Designing an antibody Fv against a Vibrionales transporter

How does an antibody grip a surface that water already suits? The target, a transporter from Vibrionales or possibly one domain of it, presents helices and loops rich in charged and polar side chains. A binder has to repay each group it buries for the water it displaces.

Target sequence: MTFPNLKRYVAIVLLALLPFAAYSADESKADHYEGIEIEVNINTASSHELATLLLGVGEKKAQQIVSYREVHGEFKHADDLQQVKGIGQATVDKNRSRIRL

Starting design: VH: EVQLVESGGGLVQPGGSLRLSCAASGFTFSKSYFNWVRQAPGKGLEWVGEIIVDYGYTTTHYAESVKGRFTISRDDSKNSLYLQMNSLKTEDTAVYYCARDVPGSGGKYDPNENEAPWGQGTTVTVSS VL: DIVMTQTPLSLSVTPGQPASISCKSSQSLLRFGGKSYLNWVLQKPGQSPQRLIYEGSNRASGVPDRFSGSGSGTDFTLKISRVEAEDVGVYYCMQERIPPTFGQGTKLEIK

Predicted complex (target, then binder):
């Protein structure tokens, strides 16, 4: 690297992202955790329960999940959360072990 | 090769019980959705129930006509599904198929993820 | 439950001619990514059913490209560009919301 300041910014950004990447990879890889298992049924849970238990889903997205299933019927697959605006593959993937139907 | 093979059909009296098996091979069992579908003689296809097998959990759904009488279960060590049929009625007379459902965008987790075979069927006859 | 209505219920086609089967659902089958909660299934005489089309328009493995599925929302069509003798049987549309339901079937015969 010919620019010391650029190396420092890249290192800071990578360090800021490492806990998230490591956390996400660990959860994805270790779906067989022993102990407390968080579960949430996306077809019956309240918006508050969804916002509390689904990673990356706040109150607004949780209300949209409830609104979607009330209008269009129950979800058949976890991937069908992507029918809700603002919920993408990454959000579904980080919650796969806890989603129930 | 992706396959589903049903077995366990036969003749049974009304009120009796029968257990059907569906042996699966050639794909990842834990990423699969399955349906039981039946066909009465000379009639169309009728959905009986489903089992969702994903990331170590199981969810089942049943047609209203069989709810409370039929139970779908799994045995991961044998890559097999079962349909336990209790309190059988003459209207349950049909060929019973197991069929794999496509779980989503296809090809994402398993090269055979888009394969959705149907078994050859097993015949259940409920009569006095 | 979502009602699936197929038309026609019976179809007699000269070999080499096109065929078209309509399926209408009582509710939207729209799915993310331009997909639909819809399959097409063929049951040939004396055989078990086989999947032809999934997600509204995707051909299953081994299905000839003369079969195509189209439509979205509530209106769906299966087309066979050139009917062959091996295409005889009963065609069903099946929706995959909960609970899944089938259309009544369309019997295809050769003239």

All structures here are predictions, and each change in binding is a computer model's assessment of them, not a measurement. HC and LC mark the antibody's heavy and light chains, each numbered sequentially. Every design is made from the best one so far, the incumbent, and compared with it.

1. Problem: What happens when LC Phe32, in CDR-L1, is mutated to Gln? Solution: The design is predicted to bind worse. The phenylalanine rests against target Asp79, Asp80, Gln82 and Gln83, and its backbone hydrogen-bonds to Gln83. The variant cannot be placed reliably on the target, so its contacts are unknown, but a flexible amide is probably a poor substitute for a broad ring. The starting design remains the incumbent.

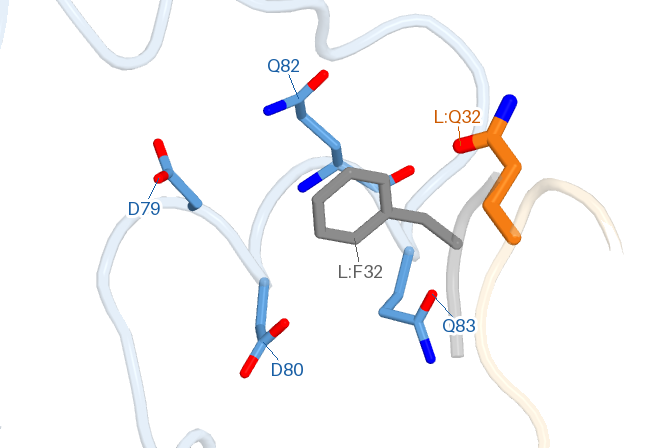
LC Phe32 to Gln is laid onto the earlier pose, with the old side chain gray, the new one orange, and target Asp79, Asp80, Gln82 and Gln83 blue. Dashes in these pictures mark polar contacts in a single prediction; the text goes by what most predictions agree on, which may be fewer bonds.

2. Problem: How does HC Asp101 to Glu, in CDR-H3, fare? Solution: Predicted binding is improved, and this design becomes the incumbent. Glutamate keeps the aspartate's salt bridge to target Lys76, now also packs against that lysine, and hydrogen-bonds to target His77. Its extra methylene plausibly supplies the reach. Elsewhere, HC Ile52 meets target Lys76 and HC His61 bonds to target Glu74, while LC Arg97 releases the backbone of target His72.

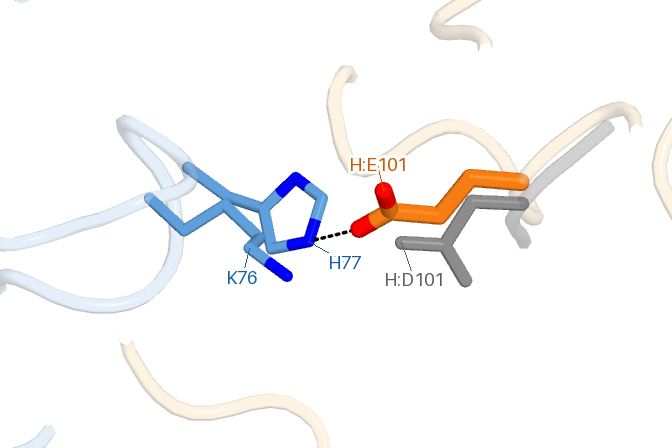
HC Asp101 to Glu appears beside target Lys76 and His77, with the old binder laid onto the new pose.

3. Problem: What follows from mutating LC Arg31 to Gln in CDR-L1? Solution: This is expected to reduce affinity, so arginine stays. In the incumbent it forms a salt bridge with target Asp80. No dependable pose emerges for the variant, though the missing positive charge is a likely cause, since glutamine can offer hydrogen bonds but no ion pair.

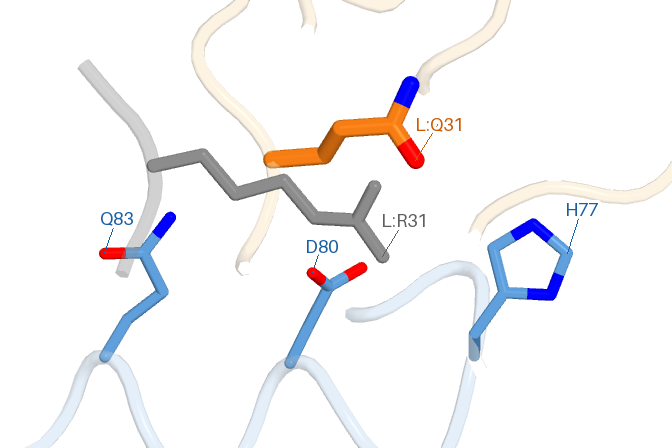
LC Arg31 to Gln is shown with target His77, Asp80 and Gln83.

4. Problem: What does LC Ile98 to Gly do in CDR-L3? Solution: Predicted binding is greatly reduced, and the incumbent stands. Isoleucine lies against target Glu74 and Lys76, whose charged tips sit on hydrocarbon stems. The variant's placement is uncertain, but glycine has no side chain to cover those stems and may also loosen the loop.

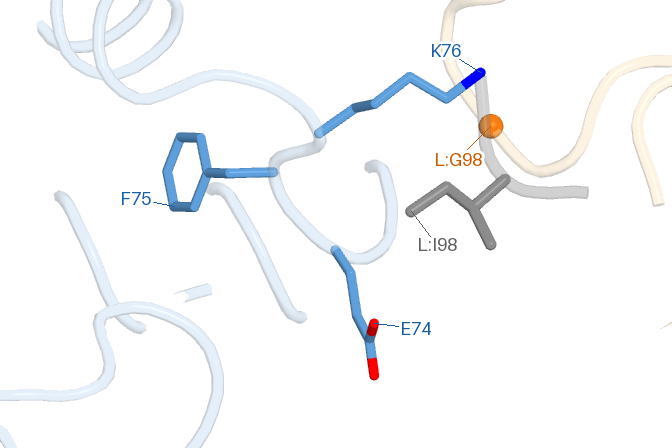
LC Ile98 to Gly is laid onto the earlier pose near target Glu74, Phe75 and Lys76.

5. Problem: What does HC Val102 to Gly do in CDR-H3? Solution: Predicted binding is essentially unchanged. Valine only grazes target His77, and glycine makes no persistent contact, so there seems to be little here to lose. The incumbent keeps its valine.

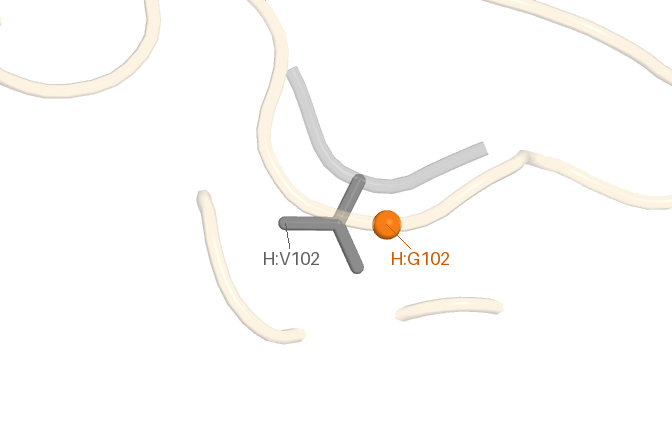
HC Val102 to Gly is shown with no target residue near enough to draw.

6. Problem: How does binding respond to HC Tyr57 to Phe in CDR-H2? Solution: The design is predicted to bind about as well, and tyrosine stays. It touches target Lys7, Glu39 and Arg100 and hydrogen-bonds to Glu37 and Glu39, whereas phenylalanine retains only the packing against Arg100. The hydroxyl's bonds may be worth little more than those it would make with water.

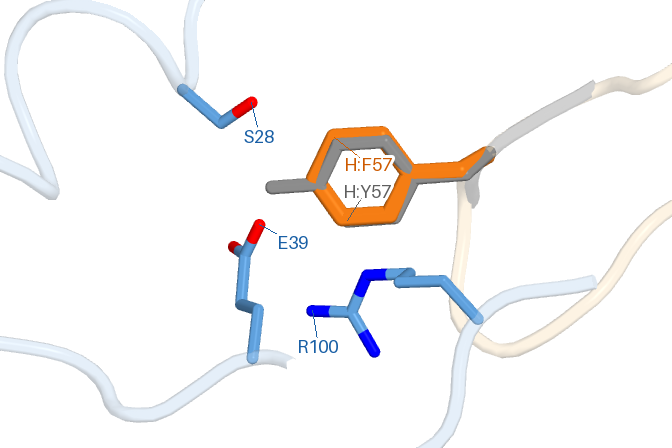
HC Tyr57 to Phe appears with target Ser28, Glu39 and Arg100, the old binder laid onto the new pose.

7. Problem: What is the effect of LC Arg31 to Gly in CDR-L1? Solution: The design is predicted to bind much worse and is set aside. Glycine cannot form the salt bridge to target Asp80, and the variant has no trustworthy pose. The penalty exceeds that of glutamine, perhaps because glycine gives up bulk and backbone restraint along with the charge.

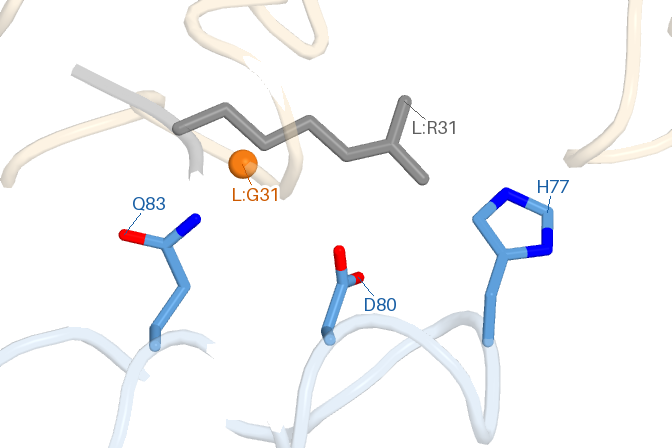
LC Arg31 to Gly is shown beside target His77, Asp80 and Gln83.

8. Problem: How does LC Glu96 to Asp, in CDR-L3, fare? Solution: It is expected to enhance affinity and is carried forward. Both residues hydrogen-bond through their backbone to target Lys76, so the direct contact does not explain the gain. The shorter side chain may let its neighbours settle differently: HC Tyr33 now bonds to the backbone of target Lys76, and LC Arg97 to that of target His72. Meanwhile HC Ile52 leaves target Lys76, and HC Tyr55 leaves target Arg96.

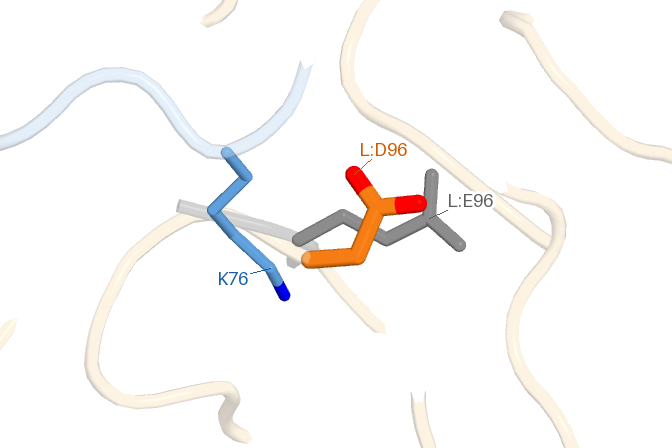
LC Glu96 to Asp is shown with target Lys76.

9. Problem: What happens when HC Tyr33, in CDR-H1, is mutated to Arg? Solution: Predicted binding is reduced, leaving the incumbent in place. Arginine keeps the bond to the backbone of target Lys76, but trades packing against Lys76 and His77 for a hydrogen bond to His77. A long cation may sit uneasily beside the lysine. Other contacts change too, with HC Tyr57 gaining bonds to target Glu37 and Arg100 and LC Arg97 losing its bond to target Tyr68.

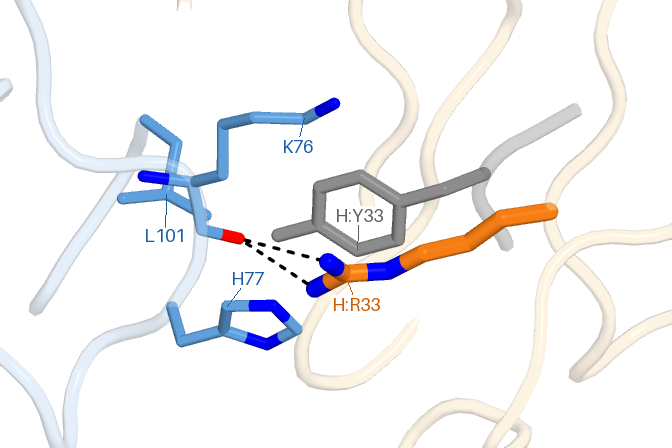
HC Tyr33 to Arg appears with target Lys76, His77 and Leu101.

10. Problem: What comes of LC Phe32 to Arg in CDR-L1? Solution: The mutation is expected to reduce affinity sharply and is dropped. Arginine could in principle pair with target Asp79 or Asp80, yet no reliable pose is found. Together with the glutamine result, this suggests that the patch formed by those acids and target Gln82 and Gln83 prefers a flat, nonpolar partner at this position.

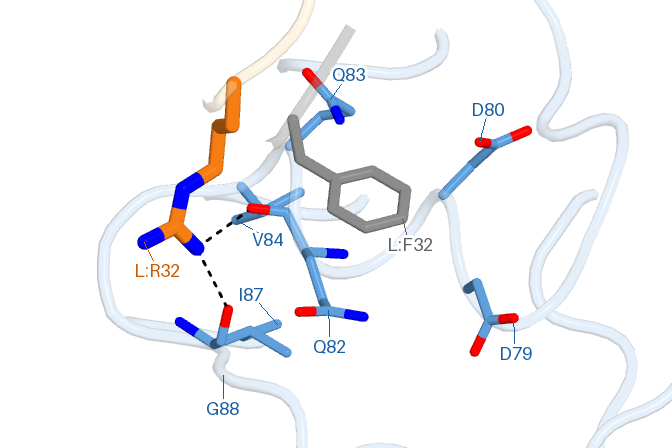
LC Phe32 to Arg is shown among target residues including Asp79, Asp80, Gln82 and Gln83.

11. Problem: What is the effect of HC Tyr33 to Ser in CDR-H1? Solution: The design is predicted to bind much better and becomes the incumbent. Tyrosine packs against target Lys76 and His77 and bonds to the Lys76 backbone, while serine merely brushes His77. The pose shifts, however, bringing HC Glu50 and HC Ile52 against target Lys76 and letting HC Asp54 bond to the backbone of target Ala78. Removing the ring apparently allows a better seating, even at the cost of the HC Glu101 salt bridge, the HC Tyr55 contact with target Arg100 and the LC Arg97 bond to target His72.

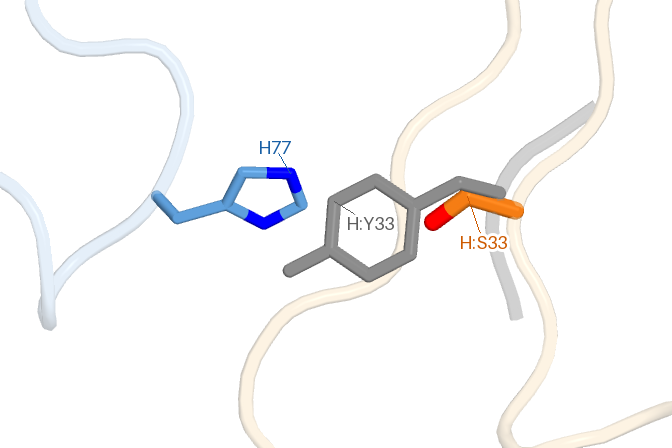
HC Tyr33 to Ser appears near target His77, with the old binder laid onto the new pose.

12. Problem: How does binding respond to HC Ile52 to Arg in CDR-H2? Solution: Predicted binding is strongly reduced, so isoleucine stays. Arginine still packs against target Lys76 and even bonds to its backbone, but it brings positive charges close together. That repulsion may drive the accompanying shift in pose, in which HC Glu50, Asp54 and Thr59 lose their respective contacts with target Lys76, Ala78 and Leu101.

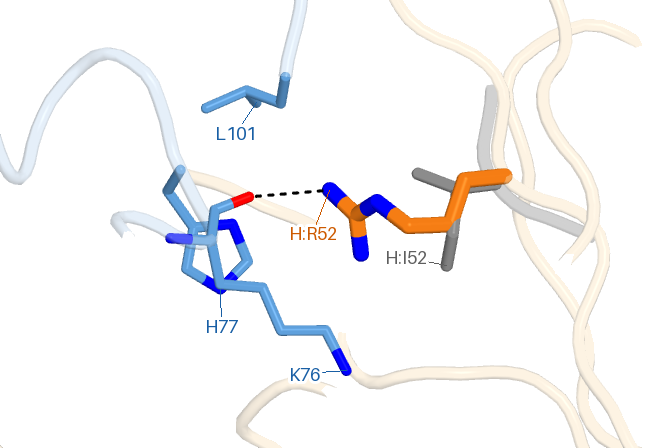
HC Ile52 to Arg appears with target Lys76, His77 and Leu101, the old binder laid onto the new pose.

13. Problem: What follows from HC Ser33 to Phe in CDR-H1? Solution: The design is predicted to bind far worse, and serine is retained. Where serine hardly reaches the target, the ring presses against Lys76 and His77. Yet HC Glu50, Ile52 and Asp54 lose the very contacts they gained with serine. Bulk here seems to obstruct a more favorable fit of CDR-H2.

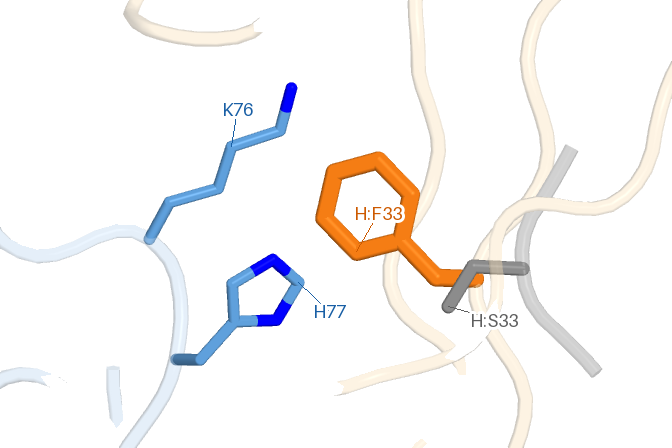
HC Ser33 to Phe is shown beside target Lys76 and His77.

14. Problem: What happens when LC Ile98, in CDR-L3, is mutated to Arg? Solution: This is expected to reduce affinity greatly, and the incumbent holds. Arginine replaces packing against target Glu74 with a salt bridge, bonds to the backbone of target Phe75 and still touches Lys76. HC Glu101 regains its salt bridge to that lysine, while HC Glu50 stops packing against it. These contacts do not readily explain so large a loss, though burying a charged group may cost more than its bonds repay.

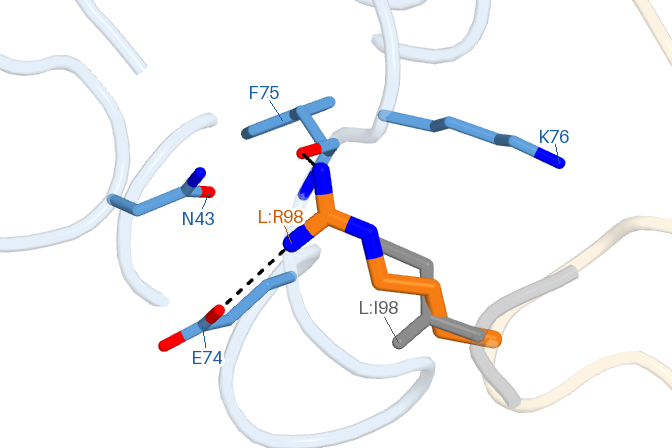
LC Ile98 to Arg appears with target Asn43, Glu74, Phe75 and Lys76.

15. Problem: How does LC Arg97 to Trp, in CDR-L3, fare? Solution: Predicted binding is much reduced, so arginine stays. Its hydrogen bond to target Tyr68 gives way to a bond from the tryptophan's backbone to target Lys76. HC Ile52 gains contact with target His77, but LC Tyr37 no longer packs against target Asp80. The rigid indole may fit poorly where a flexible, polar side chain is accommodated.

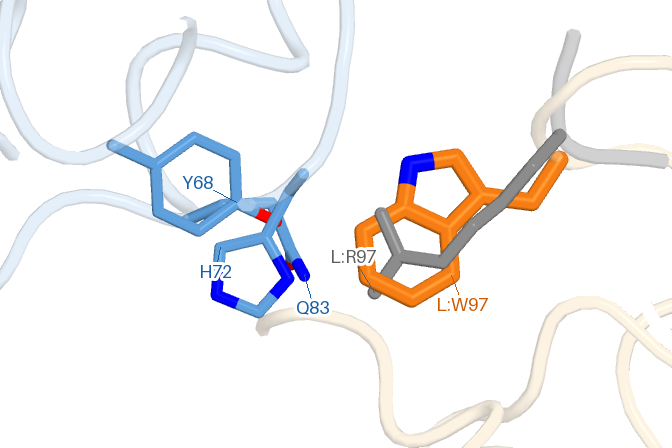
LC Arg97 to Trp is shown with target Tyr68, His72 and Gln83.

16. Problem: What comes of HC Val53 to Leu in CDR-H2? Solution: Predicted binding stays about the same, and the mutation is not kept. Either residue only skims target His77, so an extra carbon presumably has little to act on.

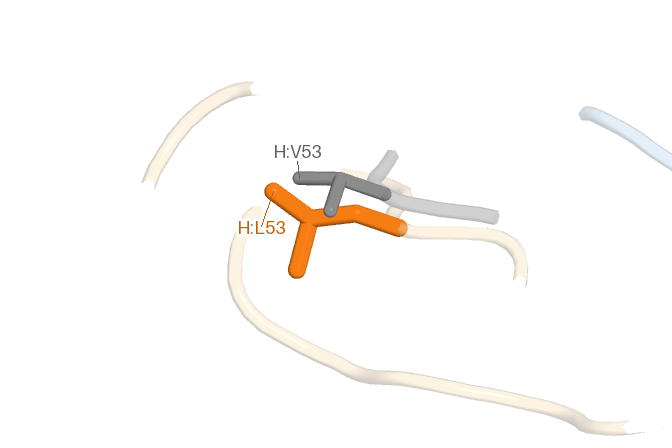
HC Val53 to Leu is shown with no target residue close enough to include.

17. Problem: What is the effect of HC Gly104 to Tyr in CDR-H3? Solution: The design is predicted to bind better and takes over as the incumbent. Glycine has no lasting contact with the target, whereas tyrosine lies against His77, Asp79 and Asp80 and hydrogen-bonds to Asp80. The ring appears to fill unused space, and tyrosine's ability to donate a hydrogen bond suits this acidic patch.

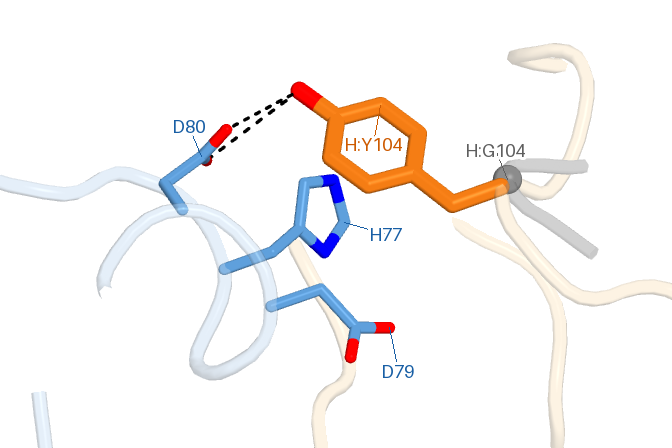
HC Gly104 to Tyr appears beside target His77, Asp79 and Asp80.

18. Problem: What does HC Glu101 to Leu do in CDR-H3? Solution: The design is predicted to bind worse, and glutamate stays. Leucine loses the hydrogen bond to target His77 and finds no stable contact in its place. HC Tyr104 also loses its hold on target Asp79 and Asp80, which suggests that the glutamate helps position the loop.

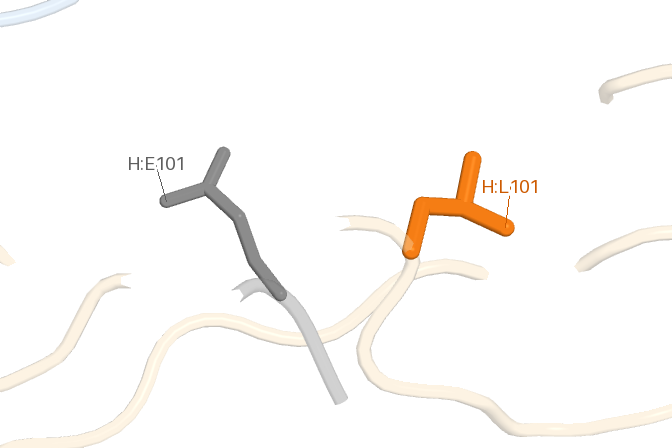
HC Glu101 to Leu is shown with the old binder laid onto the new pose and no target residue near enough to draw.

The best overall is design 17, which is predicted to bind far better than the start and has a confidently modelled interface. It carries HC Tyr33 to Ser, HC Asp101 to Glu, HC Gly104 to Tyr and LC Glu96 to Asp.

Final design: VH: EVQLVESGGGLVQPGGSLRLSCAASGFTFSKSSFNWVRQAPGKGLEWVGEIIVDYGYTTTHYAESVKGRFTISRDDSKNSLYLQMNSLKTEDTAVYYCAREVPYSGGKYDPNENEAPWGQGTTVTVSS VL: DIVMTQTPLSLSVTPGQPASISCKSSQSLLRFGGKSYLNWVLQKPGQSPQRLIYEGSNRASGVPDRFSGSGSGTDFTLKISRVEAEDVGVYYCMQDRIPPTFGQGTKLEIK

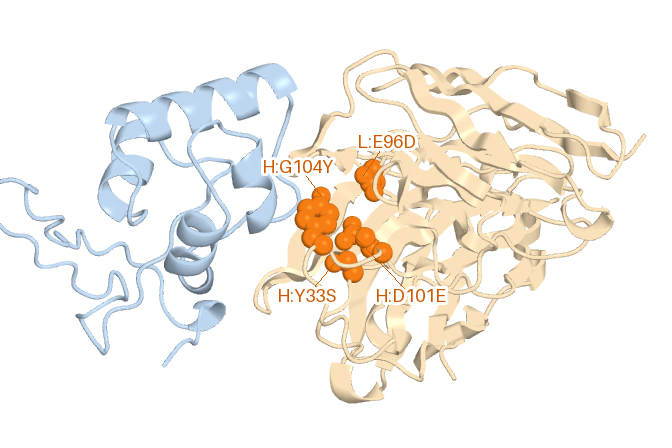
The whole final complex shows the target in pale blue and the binder in pale orange, with side chains that differ from the start as orange spheres.

What does this target want from a binder? Around target Glu74, Lys76 and His77, the predictions favor acids combined with aliphatic packing. HC Glu50 pairs with the lysine, HC Ile52 and LC Ile98 lie against it, and HC Glu101 reaches the histidine. LC position 96 binds through its backbone and does better with Asp than Glu. A small residue at HC position 33 appears to let CDR-H2 settle, with HC Asp54 bonding to the backbone of target Ala78.

Along the target helix from Asp79 to Gln83, the predictions favor aromatic rings: LC Phe32, LC Tyr37 and HC Tyr104. They also favor keeping LC Arg97, which bonds to target Tyr68, and LC Arg31, although its earlier salt bridge is not among the final contacts. HC positions 53, 57 and 102 tolerate the substitutions tried.

The predictions disfavor bulk at HC position 33, arginine in place of the residues beside target Lys76, leucine at HC position 101, tryptophan at LC position 97, polar replacements for LC Phe32, and glycine at LC position 31 or 98. On this surface, a side chain's own new contacts have to be weighed against those it costs its neighbours.